User: How does an antibody grip a surface where arginines and lysines, which favor water, sit beside leucines and valines, which avoid it? The target is a prevent-host-death family antitoxin from a type II toxin-antitoxin system of Alphaproteobacteria, and the binder is an antibody Fv.

Target: MASETVYILQTYVQGRGKGLKAEPQVGCKDAEEARRKAERLAPLRLGVVAFSVSADTEMGDYDEQPTIIFKSGRLPPPFSDED

Starting binder: VH: QVQLVQSGAEVKKPGASVKVSCKAFGYPFEDYTTHWVRQAPGQGLEWVGWIDVYLGNINYAQKFQGRVTMTRDTSISTAYMELSRLRSDDTAVYYCARGILNSDNGGGFDYWGQGTMVTVSS VL: DIQMTQSPSSVSASVGDRVTIACRASQSIESKLNWYQQRPGKAPQLLIYAASSLQSGVPSRFSGSGSGTDFTLTINSLQPEDFATYYCQQDYDTEYTFGGGTKLEIK

Model: It has to cover the greasy side chains without leaving buried charges unpaired. Every structure and outcome here is computed, and none is measured in an assay. Numbering is sequential along each chain. Binder residues are marked heavy or light, and all others are the target's.

User: Would the binder bind better or worse after heavy D31G, heavy S103D and light D93Y?

Model: Far worse, by prediction, so the start remains the running best. Heavy Asp31 forms a salt bridge with target Arg40, and light Asp93 with Arg16, while heavy Ser103 only grazes Gln14 and Leu46. The candidate cannot be placed reliably on the target. Removing acids that pair with arginines is a plausible cause, but no single mutation can be blamed.

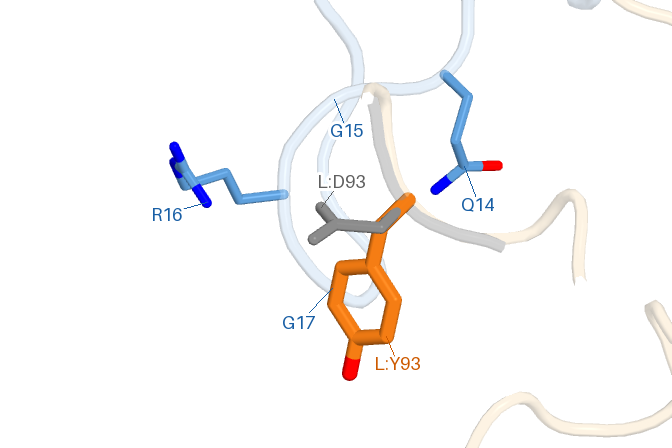
Light D93Y is laid onto the earlier design's pose near target Gln14, Gly15, Arg16 and Gly17, with the old side chain gray, the new one orange and the target blue. Dashes in these pictures mark polar contacts in a single prediction; the description keeps to bonds found in a majority of the models.

User: In which direction does heavy S103K shift affinity?

Model: Upward; predicted affinity rises, and this becomes the running best. The lysine, in CDR-H3, skims Gln14 and Leu46 just as the serine does. Elsewhere, heavy Asp31 gains packing against Leu44, while heavy Ile100 loses its packing there, heavy Leu101 loses its backbone hydrogen bond to Leu44, and heavy Asp104 leaves Leu46. These shifts do not readily explain the gain.

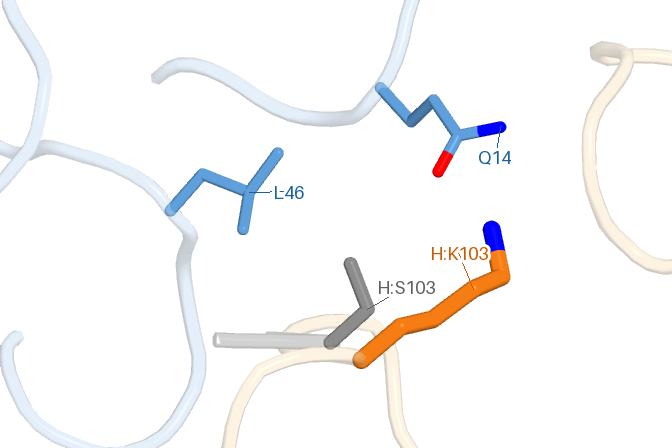
Heavy S103K is shown with target Gln14 and Leu46.

User: Is the combination of heavy L55V, heavy N105F and light D91P deleterious to binding?

Model: Yes, it is predicted to be severely deleterious. In the running best, heavy Leu55 rests against Leu41, heavy Asn105 brushes Pro43, and light Asp91 has a backbone hydrogen bond to Gln14. No dependable binding arrangement emerges for the candidate. Valine shortens a hydrophobic side chain, phenylalanine adds bulk and proline constrains the backbone, and any of these could be responsible.

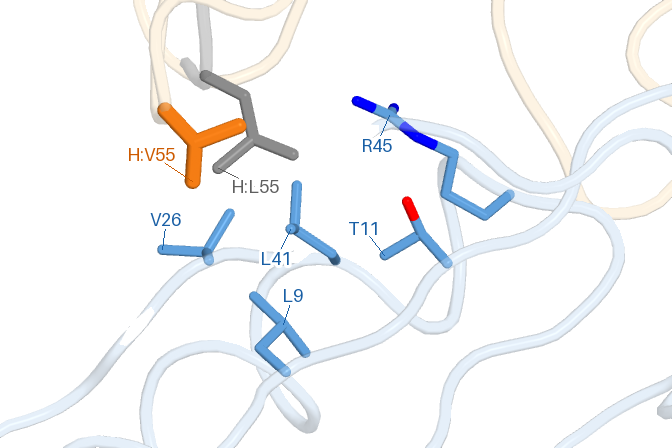
Heavy L55V appears with target Val26, Leu41 and Arg45.

User: Rate heavy L55W: helps, hurts, or neutral?

Model: It hurts predicted binding badly. Heavy Leu55 in CDR-H2 meets Leu41 on a target helix, but with tryptophan the binder's position becomes uncertain. Both side chains are hydrophobic, so the likely trouble is the size and shape of the rigid indole ring.

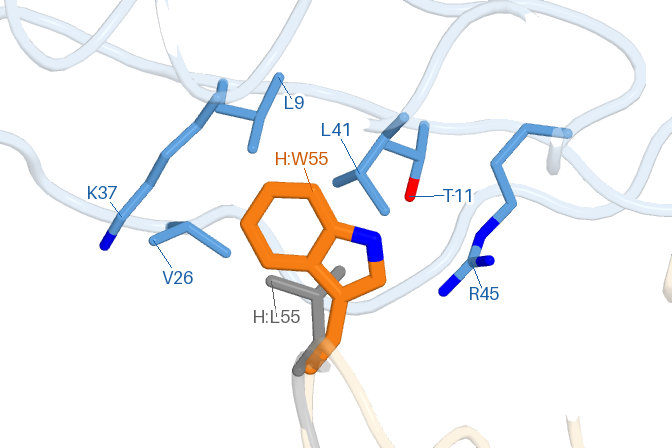
Heavy L55W is overlaid on the earlier design's pose beside target Val26, Lys37, Leu41 and Arg45.

User: True or false: relative to the running best, light T94E would favor binding.

Model: False; binding is expected to stay about the same, and the mutation is not kept. Light Thr94 in CDR-L3 lies against Gly15, whereas the glutamate forms a salt bridge with Lys21. The new ion pair may only repay the lost packing and the cost of drawing charges away from water.

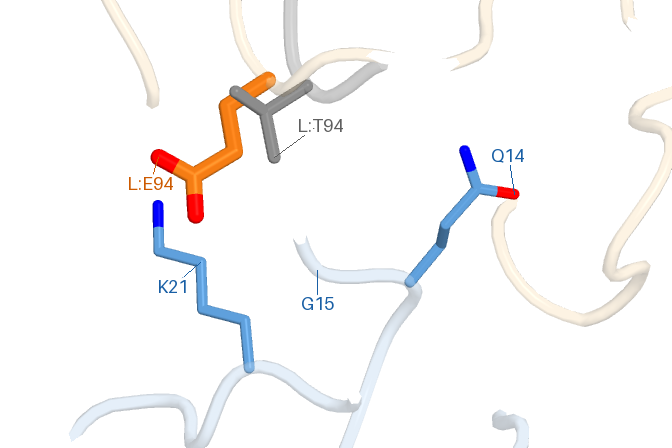
Light T94E is shown with target Gln14, Gly15 and Lys21.

User: Do heavy D31W and heavy N105I together strengthen or weaken the complex?

Model: They weaken it in the prediction. Heavy Trp31 in CDR-H1 keeps the aspartate's contact with Leu44 but cannot form its salt bridge with Arg40. Heavy Ile105, like the asparagine, hardly reaches Pro43. The missing charge pair is the likelier cause, though this candidate does not separate the mutations.

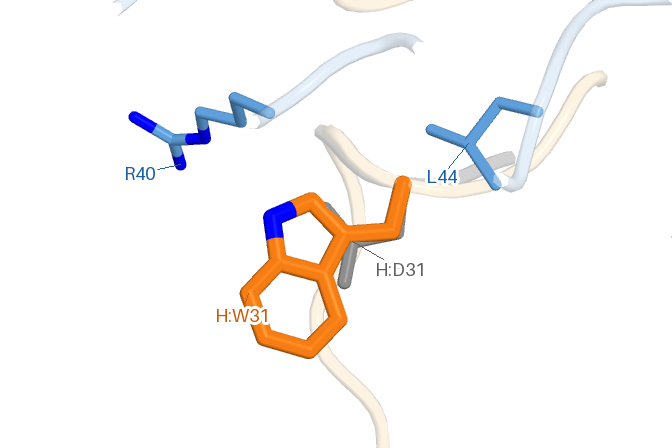
Heavy D31W is drawn beside target Arg40 and Leu44.

User: Would the binder bind better or worse after heavy D31W alone?

Model: Much worse, as modelled. The aspartate's contacts with Arg40 and Leu44 give way to a complex too uncertain to describe. This mutation is therefore enough to do harm, which fits a need for an acid beside Arg40. The contacts do not explain why the loss is milder alongside heavy N105I.

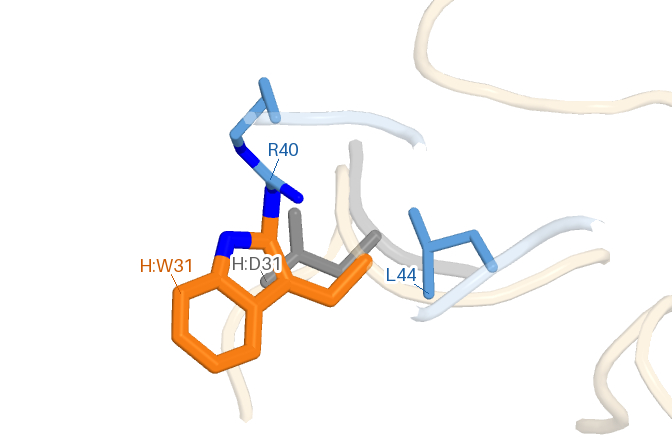
Target Arg40 and Leu44 appear with heavy D31W.

User: Which way does heavy Y54L move affinity?

Model: Downward; computed affinity drops steeply. Heavy Tyr54 in CDR-H2 lies against Arg40 and Leu41, and the leucine candidate finds no convincing placement. A flat aromatic ring can suit both an arginine and a hydrophobic neighbor, a role that the smaller, branched leucine probably cannot fill.

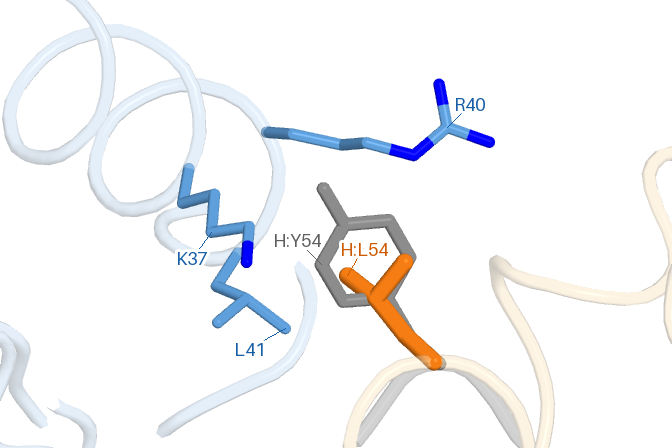
Heavy Y54L is shown with target Lys37, Arg40 and Leu41.

User: Are heavy D31T, heavy N102Q and light Y92Q deleterious together?

Model: Yes, the predicted loss is large. Heavy Asp31 pairs with Arg40 and touches Leu44. Heavy Asn102 hydrogen-bonds to the backbone of Pro43 and Arg45 while nestling against Leu44 and Arg45. Light Tyr92 covers Gly17 and has a backbone hydrogen bond to Gln14. The candidate's own contacts cannot be trusted, and the lost charge, longer amide and missing ring could each contribute.

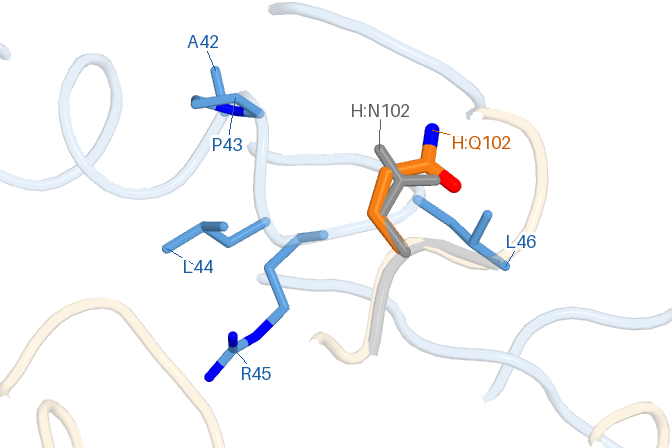
Heavy N102Q is drawn along target residues Ala42 to Leu46.

User: Does heavy L101E help, hurt, or make no difference?

Model: It hurts modelled binding. Heavy Leu101 in CDR-H3 sits against Val13 and Arg45, whereas the glutamate merely grazes Leu44 and forms no salt bridge with Arg45. Heavy Asn57 loses its hydrogen bond to Glu23, heavy Asp52 comes near that like charge, and heavy Asn102 lets go of Pro43 and Leu44, although heavy Lys103 gains contact with Leu44. This spot seems to need hydrophobic packing despite the nearby arginine.

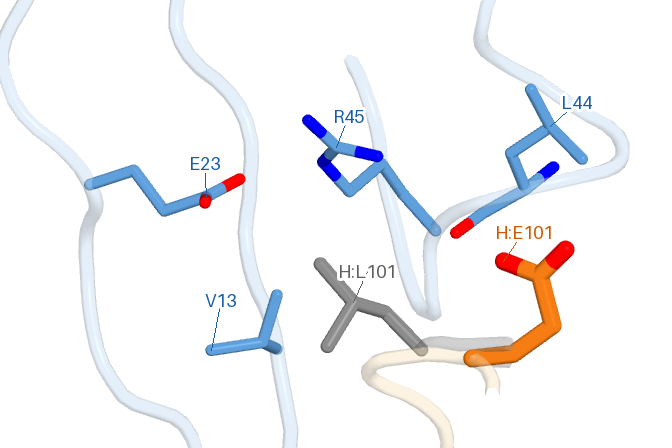
Heavy L101E appears with target Val13, Glu23, Leu44 and Arg45.

User: True or false: heavy V53A with light K32Q would favor binding over the running best.

Model: True, by a wide predicted margin, and both join heavy S103K in the running best. Heavy position 53 has no stable target contact with either side chain. Light Lys32 in CDR-L1 leans on Gln14, and the glutamine hydrogen-bonds to it. The mutation also removes a positive charge that lies near Arg74 in the starting design. Both effects could help on this basic surface, though an indirect contribution from heavy V53A cannot be excluded.

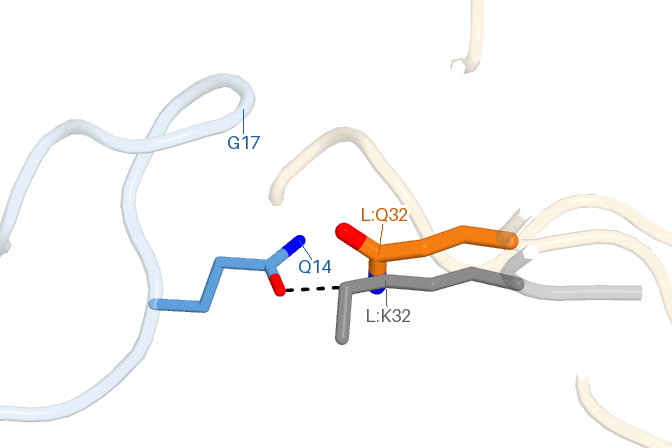
Light K32Q is shown with target Gln14 and Gly17.

User: Do heavy Y54L and heavy N102Y strengthen or weaken the complex?

Model: They are expected to weaken it greatly. Heavy Leu54 keeps the contact with Leu41 but loses Arg40. Heavy Tyr102 presses against Leu44, Arg45 and Leu46 without the asparagine's hydrogen bonds to the target backbone. Hydrogen bonds from heavy Asn105 to Pro43 and light Tyr92 to Gln14 also disappear. Since heavy Y54L is very damaging alone in an earlier candidate, the share due to heavy N102Y is unclear.

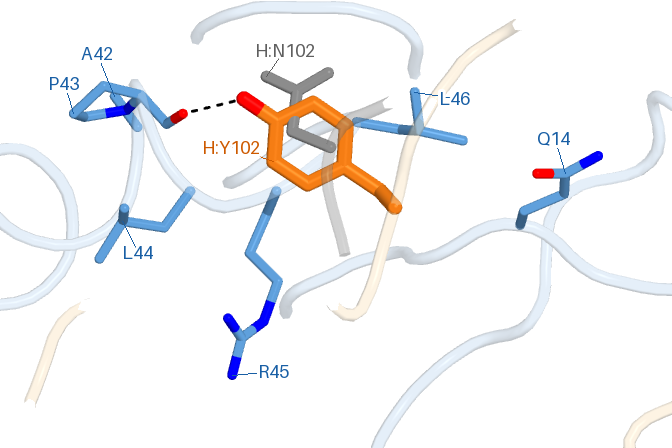
Heavy N102Y is drawn with target Gln14 and Ala42 to Leu46.

User: In which direction do heavy N102D and light E30D shift affinity?

Model: Downward; predicted affinity falls sharply. Heavy Asp102 still touches Arg45 but loses the Leu44 contact and the hydrogen bonds to the Pro43 and Arg45 backbone. Heavy Asn105 also loses its bond to Pro43. Aspartate lacks the amide that lets asparagine donate to backbone carbonyls, which may explain the drop. However, shortening light Glu30 also leaves little of its packing against Lys18, so the cause is not isolated.

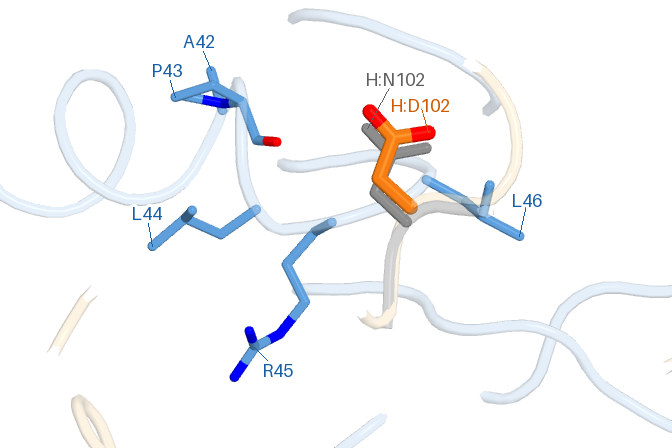
Heavy N102D appears beside target residues Ala42 to Leu46.

User: Rate heavy A53L, light Q32F and light T94E as a set: helps, hurts, or neutral?

Model: It helps predicted binding and becomes the running best. Light Phe32 trades the glutamine's hydrogen bond for packing across Gln14, Gly17 and Lys18. Light Glu94 gives up the threonine's Gly15 contact to lie along Lys21 and pair with its charge. Heavy position 53 still has no lasting target contact.

Elsewhere, heavy Asn57 gains packing with Pro24, and heavy Asp104 with Arg74. Hydrogen bonds from heavy Asn102 to Arg45 and heavy Asn105 to Pro43 are lost, as is the contact of light Glu30 with Lys18. The new ring is a plausible source of the gain, given that light T94E alone is about neutral in an earlier candidate, but the credit belongs to the set.

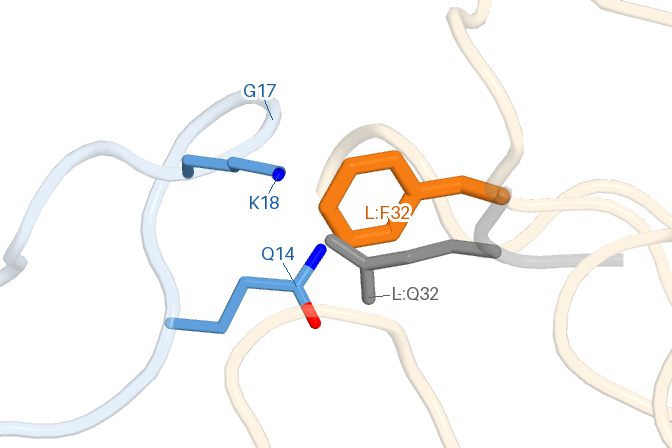
Light Q32F is shown with target Gln14, Gly17 and Lys18.

User: True or false: relative to the running best, light F32Y would favor binding.

Model: False; computed binding is essentially unchanged, so phenylalanine stays. The tyrosine keeps the packing against Gln14 and Gly17 and adds hydrogen bonds to the backbone of Gly17 and Lys18. It loses the packing against Lys18, and heavy Asp104 no longer packs against Arg74. The gains and losses may cancel.

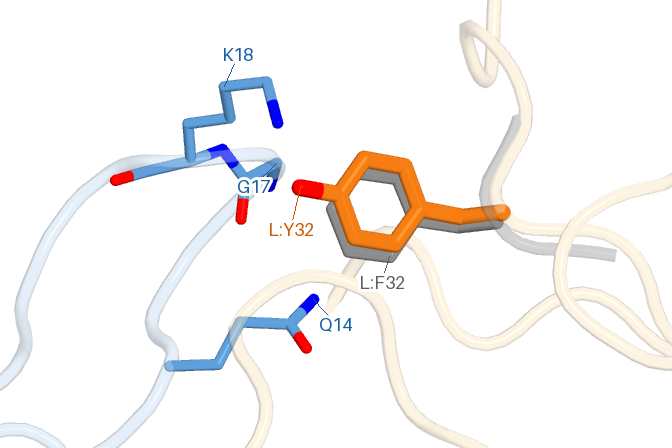
Light F32Y is drawn with target Gln14, Gly17 and Lys18.

User: Which design is best overall, and what does this target want from a binder?

Model: The best differs from the start by heavy V53L, heavy S103K, light K32F and light T94E. It is predicted to bind far better than the start, with a confidently modelled interface.

Its sequence: VH: QVQLVQSGAEVKKPGASVKVSCKAFGYPFEDYTTHWVRQAPGQGLEWVGWIDLYLGNINYAQKFQGRVTMTRDTSISTAYMELSRLRSDDTAVYYCARGILNKDNGGGFDYWGQGTMVTVSS VL: DIQMTQSPSSVSASVGDRVTIACRASQSIESFLNWYQQRPGKAPQLLIYAASSLQSGVPSRFSGSGSGTDFTLTINSLQPEDFATYYCQQDYDEEYTFGGGTKLEIK

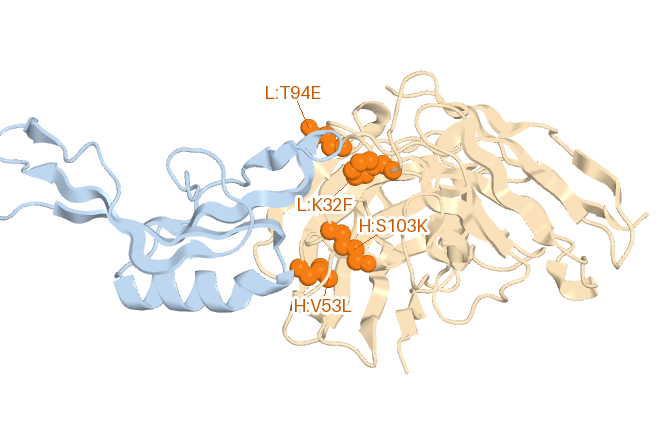
The whole final complex shows the target in pale blue and the binder in pale orange, with side chains that differ from the start as orange spheres.

The predictions favor acids facing the target's basic residues: heavy Asp31 at Arg40, heavy Asp52 at Arg45 and heavy Asp104 at Arg74, though only the first is probed by mutation. Light Glu94 at Lys21 appears optional. They favor an aromatic ring at heavy 54 over Arg40 and Leu41, leucine at heavy 55 against Leu41, and leucine at heavy 101 against Val13 and Arg45. Combined mutations also point to asparagine at heavy 102, bonding to the target backbone, and to an uncharged side chain at light 32, where phenylalanine and tyrosine do about equally well.

They disfavor removing the acid at heavy 31, exchanging the ring at heavy 54 for leucine, and enlarging heavy 55 to tryptophan. Even on this basic surface, they argue against an acid that displaces hydrophobic packing, as glutamate does at heavy 101.